Interviewer: What surface of the target does this binder cover?

Designer: A sheet of strands with neighbouring loops and helix, where hydrophobic side chains lie among several arginines. The target is small ribosomal subunit protein bS6, from unclassified Bacteroidota.

Interviewer: The target sequence is: MADPDTYPYELTYAISGVLNDDKTQNIIDEISNYLAGNGGNVEEVDEWGSQRLAYRIDGKRSGYYVRAYFEAPGELIPKVERRLQRNDDILRYVTLRMDAKMRRQRRQRLERKDREAAEEAAETAAEEAAEEAEAEEAS

The starting minibinder, 83 residues long, is: GEAEIWLIREEPDLYKVLVVKEEDGRTTTYYANFDVEEDKADTVTLTAETGTLTLPTSKIRELVEEALELPGGRVANNPVEVN

Modelled complex:
């Protein structure tokens, strides 16, 4: 079932910062579903959230930035980019086919995120244990 | 001509630098890494499958400082002039 002519890609895009959370999430889901429905395999969607941009034209600007990692046939790339271009709520986008250096950088970042998540979980568990111990003593 | 630059902060001192250039109805994306502390050359060479593009390092440092000085800054998009 896997297509041997698929390649790893990194897509970064900015959604208009004036949209509410529900509309923003709908756009993210629509893009991910489009990729998945057209021969792509979406591996990760990393929401960076709102970012203020130092734009010199027309004052302050902000966008909701998302980065998706996926595998797809190359023919999907022009199609998803056209979909992004036609969407008035998409401010900017860029797609890169990943090379070995980018894949290494991503792997290292994922390993750091896993370490940080494990540290936070341990800290939360310790806090919950301390709260439980205090409540038990108070009773 | 005019193009779009993306600066993406991957690590505290490491940026992904992308230039998206449109020529004759086609879009080409040029890419390089830029390490704020280690990259001392006067220019940064960005590569694409079809060619290369260079930018002055001072231009990239200026954009990094202007665009990503904000708390939580992760990414910048700006127009840029390329030759």

How much is known about the pair?

Designer: The structures and effects on binding are a prediction model's presumably reasonable guesses, with nothing measured. Every mutation is in the binder, and the partners I name are on the target.

Interviewer: The first variant takes Glu11 to Tyr and Asn77 to Arg. What happens?

Designer: Glu11 forms a salt bridge with Arg112, and Asn77 hydrogen-bonds to Tyr65. The modelled interaction gets weaker, so the start stays. Tyr11 lies against Arg109 and Arg112 and bonds to the Arg109 backbone, but gives up the salt bridge. Arg77 keeps the hydrogen bond while bringing positive charge beside Arg92. Either charge change could be responsible.

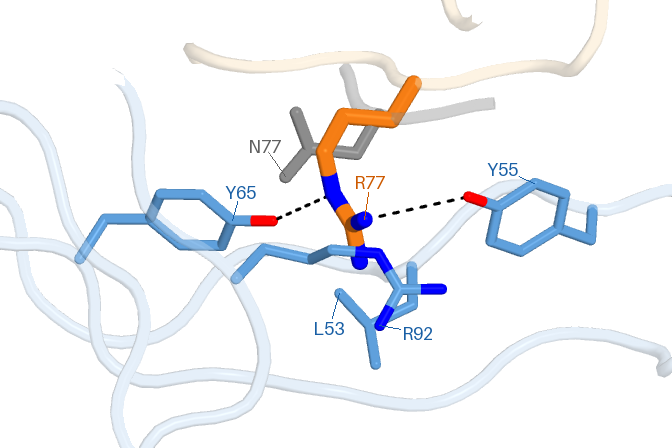
Asn77 to Arg near target Tyr65 and Arg92, with the old side chain gray, the new one orange and target residues blue. Only one of the repeated predictions is pictured each time, with dashes for its possible hydrogen bonds; the text counts only contacts that most of the models share.

Interviewer: What about Asn77 to Pro with Asn78 to Phe?

Designer: Asn77 bonds to Tyr65, while Asn78 only grazes Ala54 and Tyr55. Predicted binding is about the same, and neither is kept. Pro77 loses the hydrogen bond and Phe78 rests on Ala54, so loss and gain may cancel.

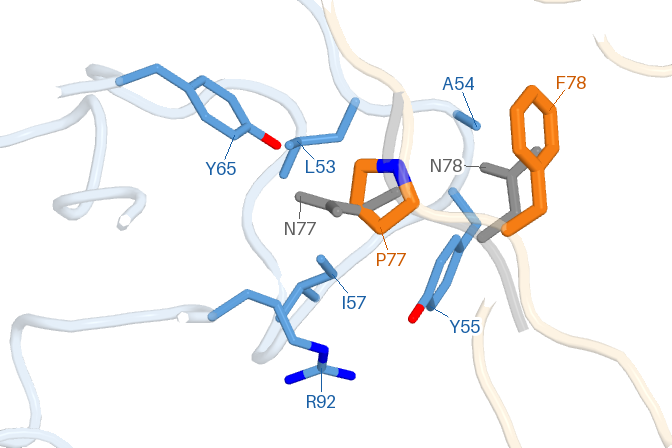
Asn77 to Pro and Asn78 to Phe, with target Ala54, Tyr55 and Tyr65.

Interviewer: And Glu10 to Tyr with Gly73 to Leu?

Designer: The binder's Glu10 pairs with Arg67 and Arg109, despite lying near the target's own Glu10. Gly73, in a loop, brushes Gln51. This variant is far less likely to bind, by the model, which cannot place it reliably. Lost salt bridges or a less flexible loop might explain that.

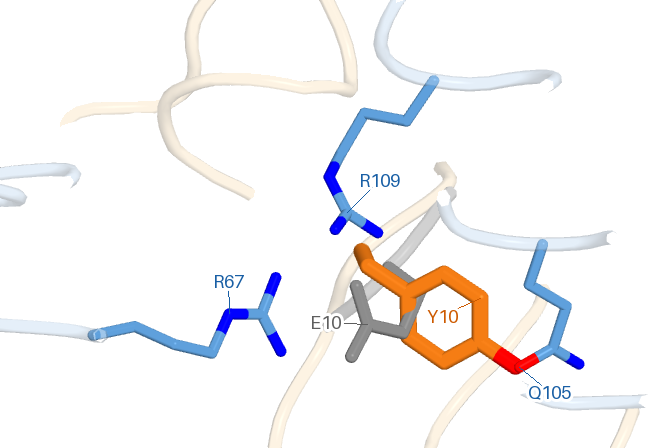
Glu10 to Tyr, laid onto the earlier pose beside target Arg67 and Arg109.

Interviewer: How do Leu18 to Val and Val75 to Lys fare?

Designer: Leu18 sits on Val94 and Leu96, and Val75 against Trp48, Gln51 and Tyr65. The variant is predicted to bind more weakly. The binder shifts: Val18 reaches only Leu96, Lys75 hardly meets Gln51, and the binder's Arg74 lets go of Trp48 and Gln51. Both mutations probably thin the hydrophobic contact.

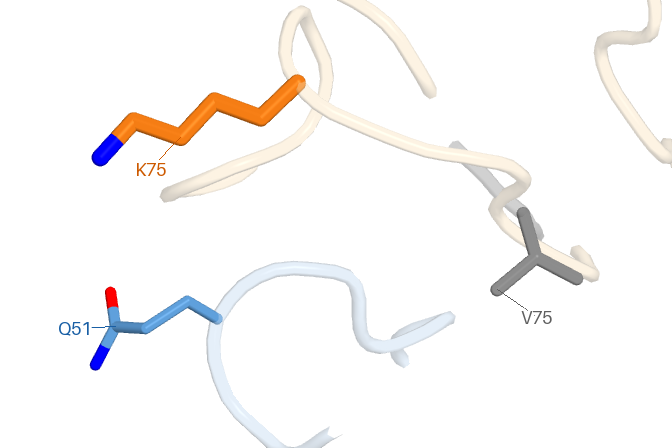
Val75 to Lys near target Gln51, with the old binder laid onto the new pose.

Interviewer: Leu14 to Pro and Tyr31 to Arg?

Designer: Leu14 skims Gln105, and Tyr31 covers Leu96 and Met102. The modelled interaction hardly changes, so the start remains the best design so far. Pro14 has no stable partner and Arg31 retains only Leu96, which the binder's Lys16 now also touches, perhaps compensating.

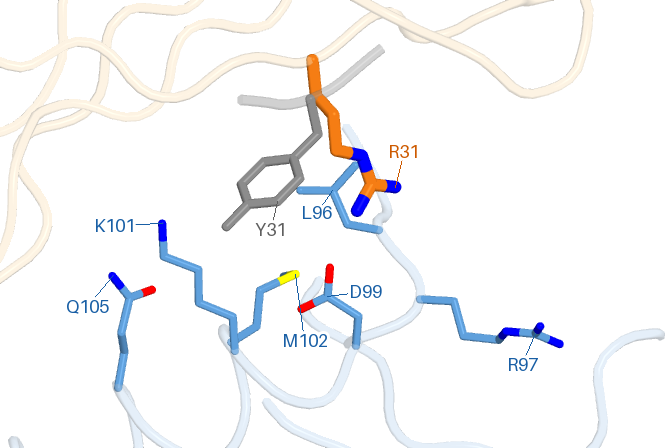
Tyr31 to Arg, with target Leu96 and Met102.

Interviewer: What comes of Trp6 to Ser with Asn33 to Asp?

Designer: Trp6 nestles among Thr12, Tyr65, Arg92, Tyr93 and Val94, while Asn33 hydrogen-bonds to Gln105. Predicted binding is far weaker. No dependable arrangement emerges. Serine presumably cannot fill the ring's space, though Asp33 may contribute.

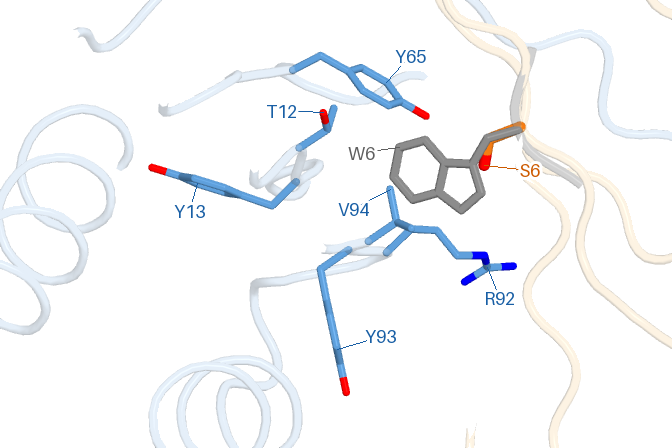
Trp6 to Ser, laid onto the earlier pose among target Tyr65, Arg92 and Val94.

Interviewer: And Trp6 to Arg with Glu66 to Leu?

Designer: Trp6 has those same partners, and Glu66, on the binder's helix, just reaches Ala54. By the model, binding becomes much less likely, and the placement is uncertain. Arginine beside Arg92 may be repelled, and like serine it removes the broad ring, but neither variant changes Trp6 alone.

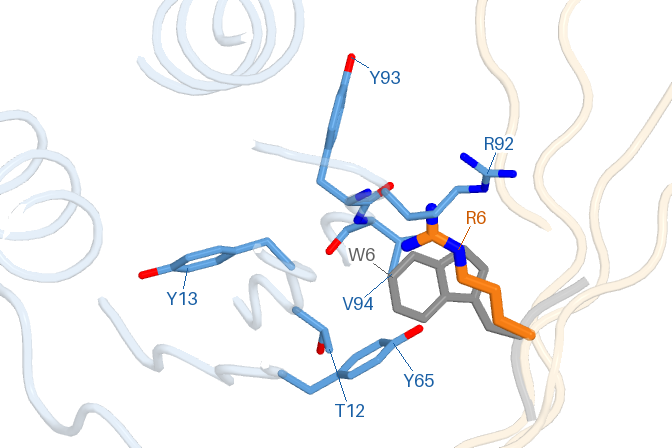
Trp6 to Arg, laid onto the earlier pose near target Thr12, Arg92 and Tyr93.

Interviewer: Suppose Glu10 goes to Arg and Leu18 to Arg.

Designer: Those residues hold the bridges to Arg67 and Arg109 and the contact with Val94 and Leu96, respectively. The modelled interaction gets far weaker. Without a trustworthy structure, I can only infer that positive charge suits neither the arginines nor the hydrophobic patch.

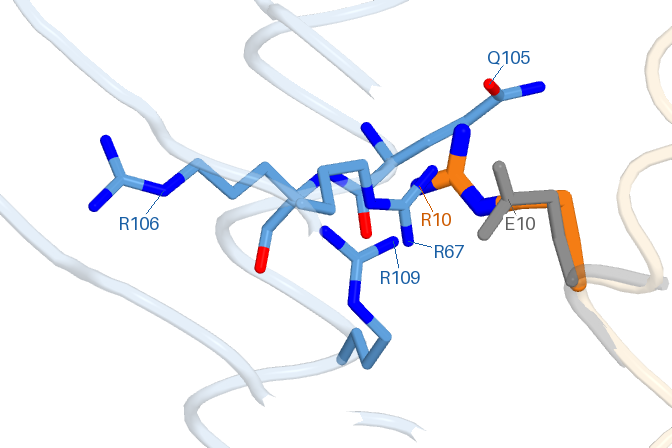
Glu10 to Arg, laid onto the earlier pose by target Arg67 and Arg109.

Interviewer: What of Leu18 to Lys with Val20 to Phe?

Designer: Both original residues touch Val94, and Leu18 also meets Leu96. This one is predicted to bind far more weakly, and the model finds no convincing fit. Burying lysine could be costly, or phenylalanine too bulky.

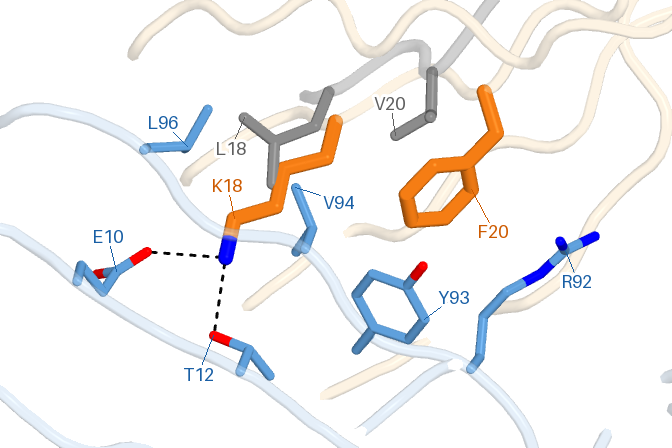
Leu18 to Lys and Val20 to Phe, with target Val94 and Leu96.

Interviewer: Thr29 to Val and Leu70 to Phe?

Designer: Thr29 leans on Leu96, and Leu70 on Arg52. The modelled interaction gets stronger, making this the best design so far, and both mutations carry forward. Val29 spans Val94 and Leu96, although the binder's Leu18 leaves Leu96. Phe70 stays on Arg52, and the backbone of the binder's Gly72 gains a hydrogen bond to Gln51. Swapping a hydroxyl for a methyl plausibly suits the hydrophobic patch, but the ring may matter too.

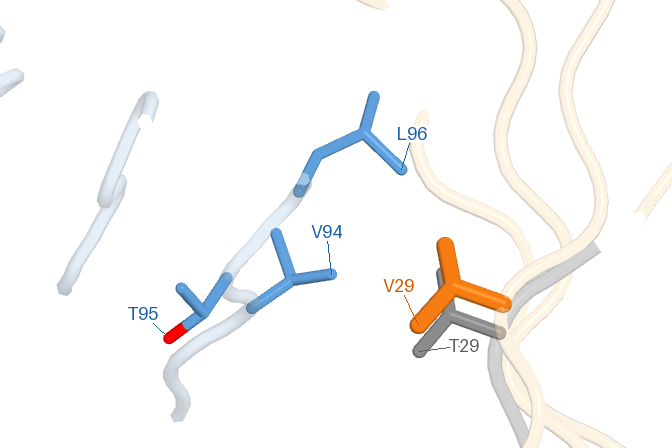
Thr29 to Val, with target Val94, Thr95 and Leu96.

Interviewer: From there, what about Glu10 to Arg and Glu11 to Asp?

Designer: Here the binder's Glu10 pairs with Arg67, and Glu11 with Arg112. The variant is far less likely to bind, by the model, and its position is unresolved. Reversing the charge facing Arg67 is a likely cause, though the shorter aspartate might also miss its partner.

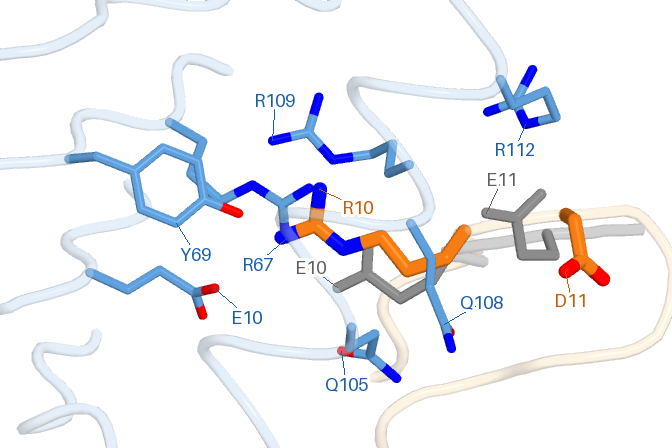
Glu10 to Arg and Glu11 to Asp, laid onto the earlier pose near target Arg67, Arg109 and Arg112.

Interviewer: How about Asn33 to Tyr with Asn78 to Phe?

Designer: Asn33 bonds to Gln105, and Asn78 lightly touches Ala54 and Tyr55. This variant is predicted to bind more tightly, so both are kept. Tyr33 lies along Lys101, Met102 and Gln105 on the target's helix, Phe78 meets Ala54, and the binder's Leu18 regains Leu96. The rings probably bury more surface. Phe78 brings no net gain when paired with Pro77, which hints at Tyr33 without isolating it.

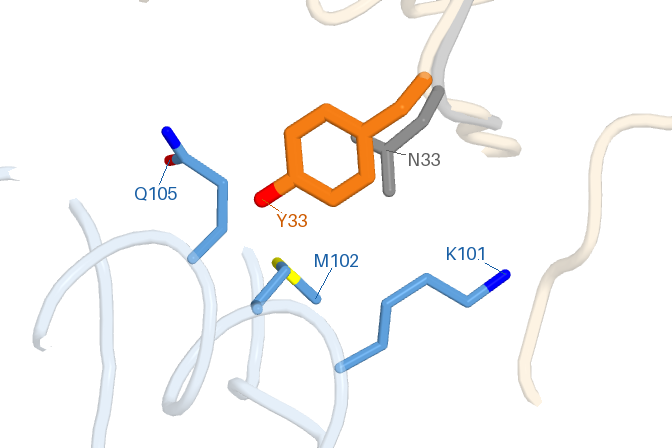
Asn33 to Tyr, with target Lys101, Met102 and Gln105.

Interviewer: And Lys16 to Arg with Gly72 to His?

Designer: Lys16 forms a salt bridge with the target's Glu10, close to Arg67, and Gly72 grazes Gln51. Predicted binding holds level, and neither is adopted. Arg16 keeps the bridge and adds Met102, while His72 finds no lasting contact. Losses elsewhere, including the bridge from binder Arg74 to Asp46, may offset the addition.

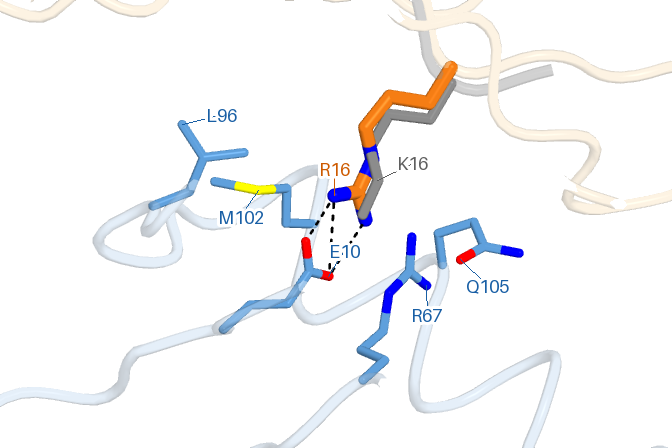
Lys16 to Arg, with target Glu10, Arg67 and Met102.

Interviewer: Glu66 to Met, together with Gly72 to His?

Designer: Glu66 has no consistent partner here, and Gly72 only skims Gln51. The modelled interaction is essentially unchanged, so the best design so far stands. Met66 remains unengaged and His72 merely brushes Ser50 and Gln51, suggesting that both are peripheral.

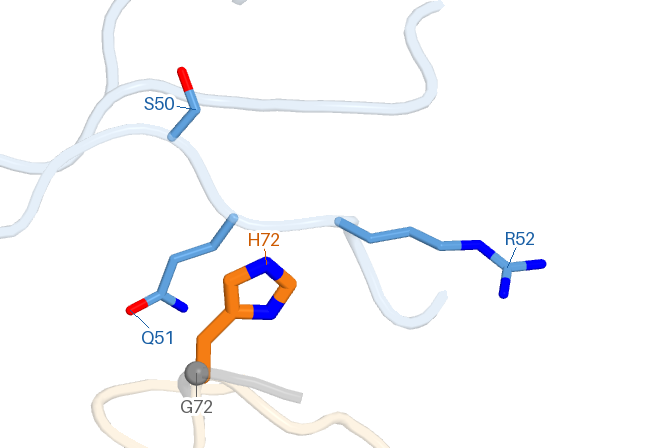
Gly72 to His, with target Ser50, Gln51 and Arg52.

Interviewer: What follows from Glu10 to His and Arg74 to Met?

Designer: The binder's Glu10 bridges Arg67 and Arg109 and touches Gln105. Arg74, near Arg67, pairs with Asp46, rests on Trp48 and Gln51, and makes a backbone hydrogen bond with Gln51. Binding is predicted to be much weaker. His10 makes only glancing contacts, while Met74 keeps Trp48 and the backbone bond. Both lose their salt bridges, which probably explains the drop.

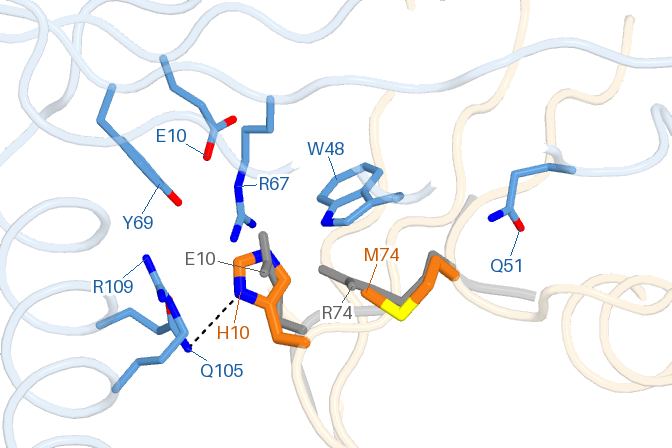
Glu10 to His and Arg74 to Met, with target Trp48, Gln51, Arg67 and Arg109.

Interviewer: And Leu18 to Ile with Asn77 to Ile?

Designer: Leu18 covers Val94 and Leu96, and Asn77 bonds to Tyr65. By the model, this variant is more likely to bind, and both mutations stay. Ile18 keeps the same partners, while Ile77 trades the hydrogen bond for packing against Ile57, Tyr65 and Arg92. That broader nonpolar contact may help, though the two effects cannot be separated.

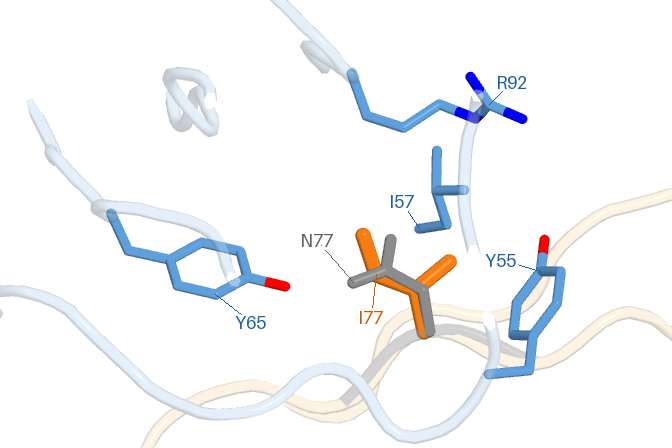
Asn77 to Ile, with target Ile57, Tyr65 and Arg92.

Interviewer: Which design is best overall?

Designer: That one, predicted to bind far more tightly than the start. It carries Ile18, Val29, Tyr33, Phe70, Ile77 and Phe78: GEAEIWLIREEPDLYKVIVVKEEDGRTTVYYAYFDVEEDKADTVTLTAETGTLTLPTSKIRELVEEALEFPGGRVAIFPVEVN

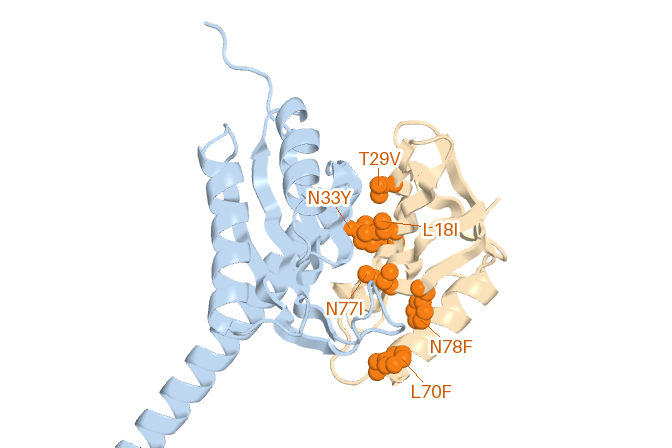
The whole final complex, with the target pale blue, the binder pale orange and side chains that differ from the start as orange spheres.

Interviewer: So what does this target want from a binder?

Designer: The predictions favor a hydrophobic centre on the binder: tryptophan at position 6, aliphatic side chains at 18, 20 and 29 over the target's Val94 and Leu96 patch, and others at 75 and 77 around Tyr65. At the edges they favor aromatic rings, at 33 against the helix and at 70 and 78 by Ala54. Glutamates at 10 and 11 answer the target's arginines, and a positive residue at 16 meets the target's Glu10.

Because the mutations come in pairs, each preference is an inference. Still, the predictions argue against replacing the binder's Trp6 or Glu10, and against putting positive charge at 18, 75 or 77.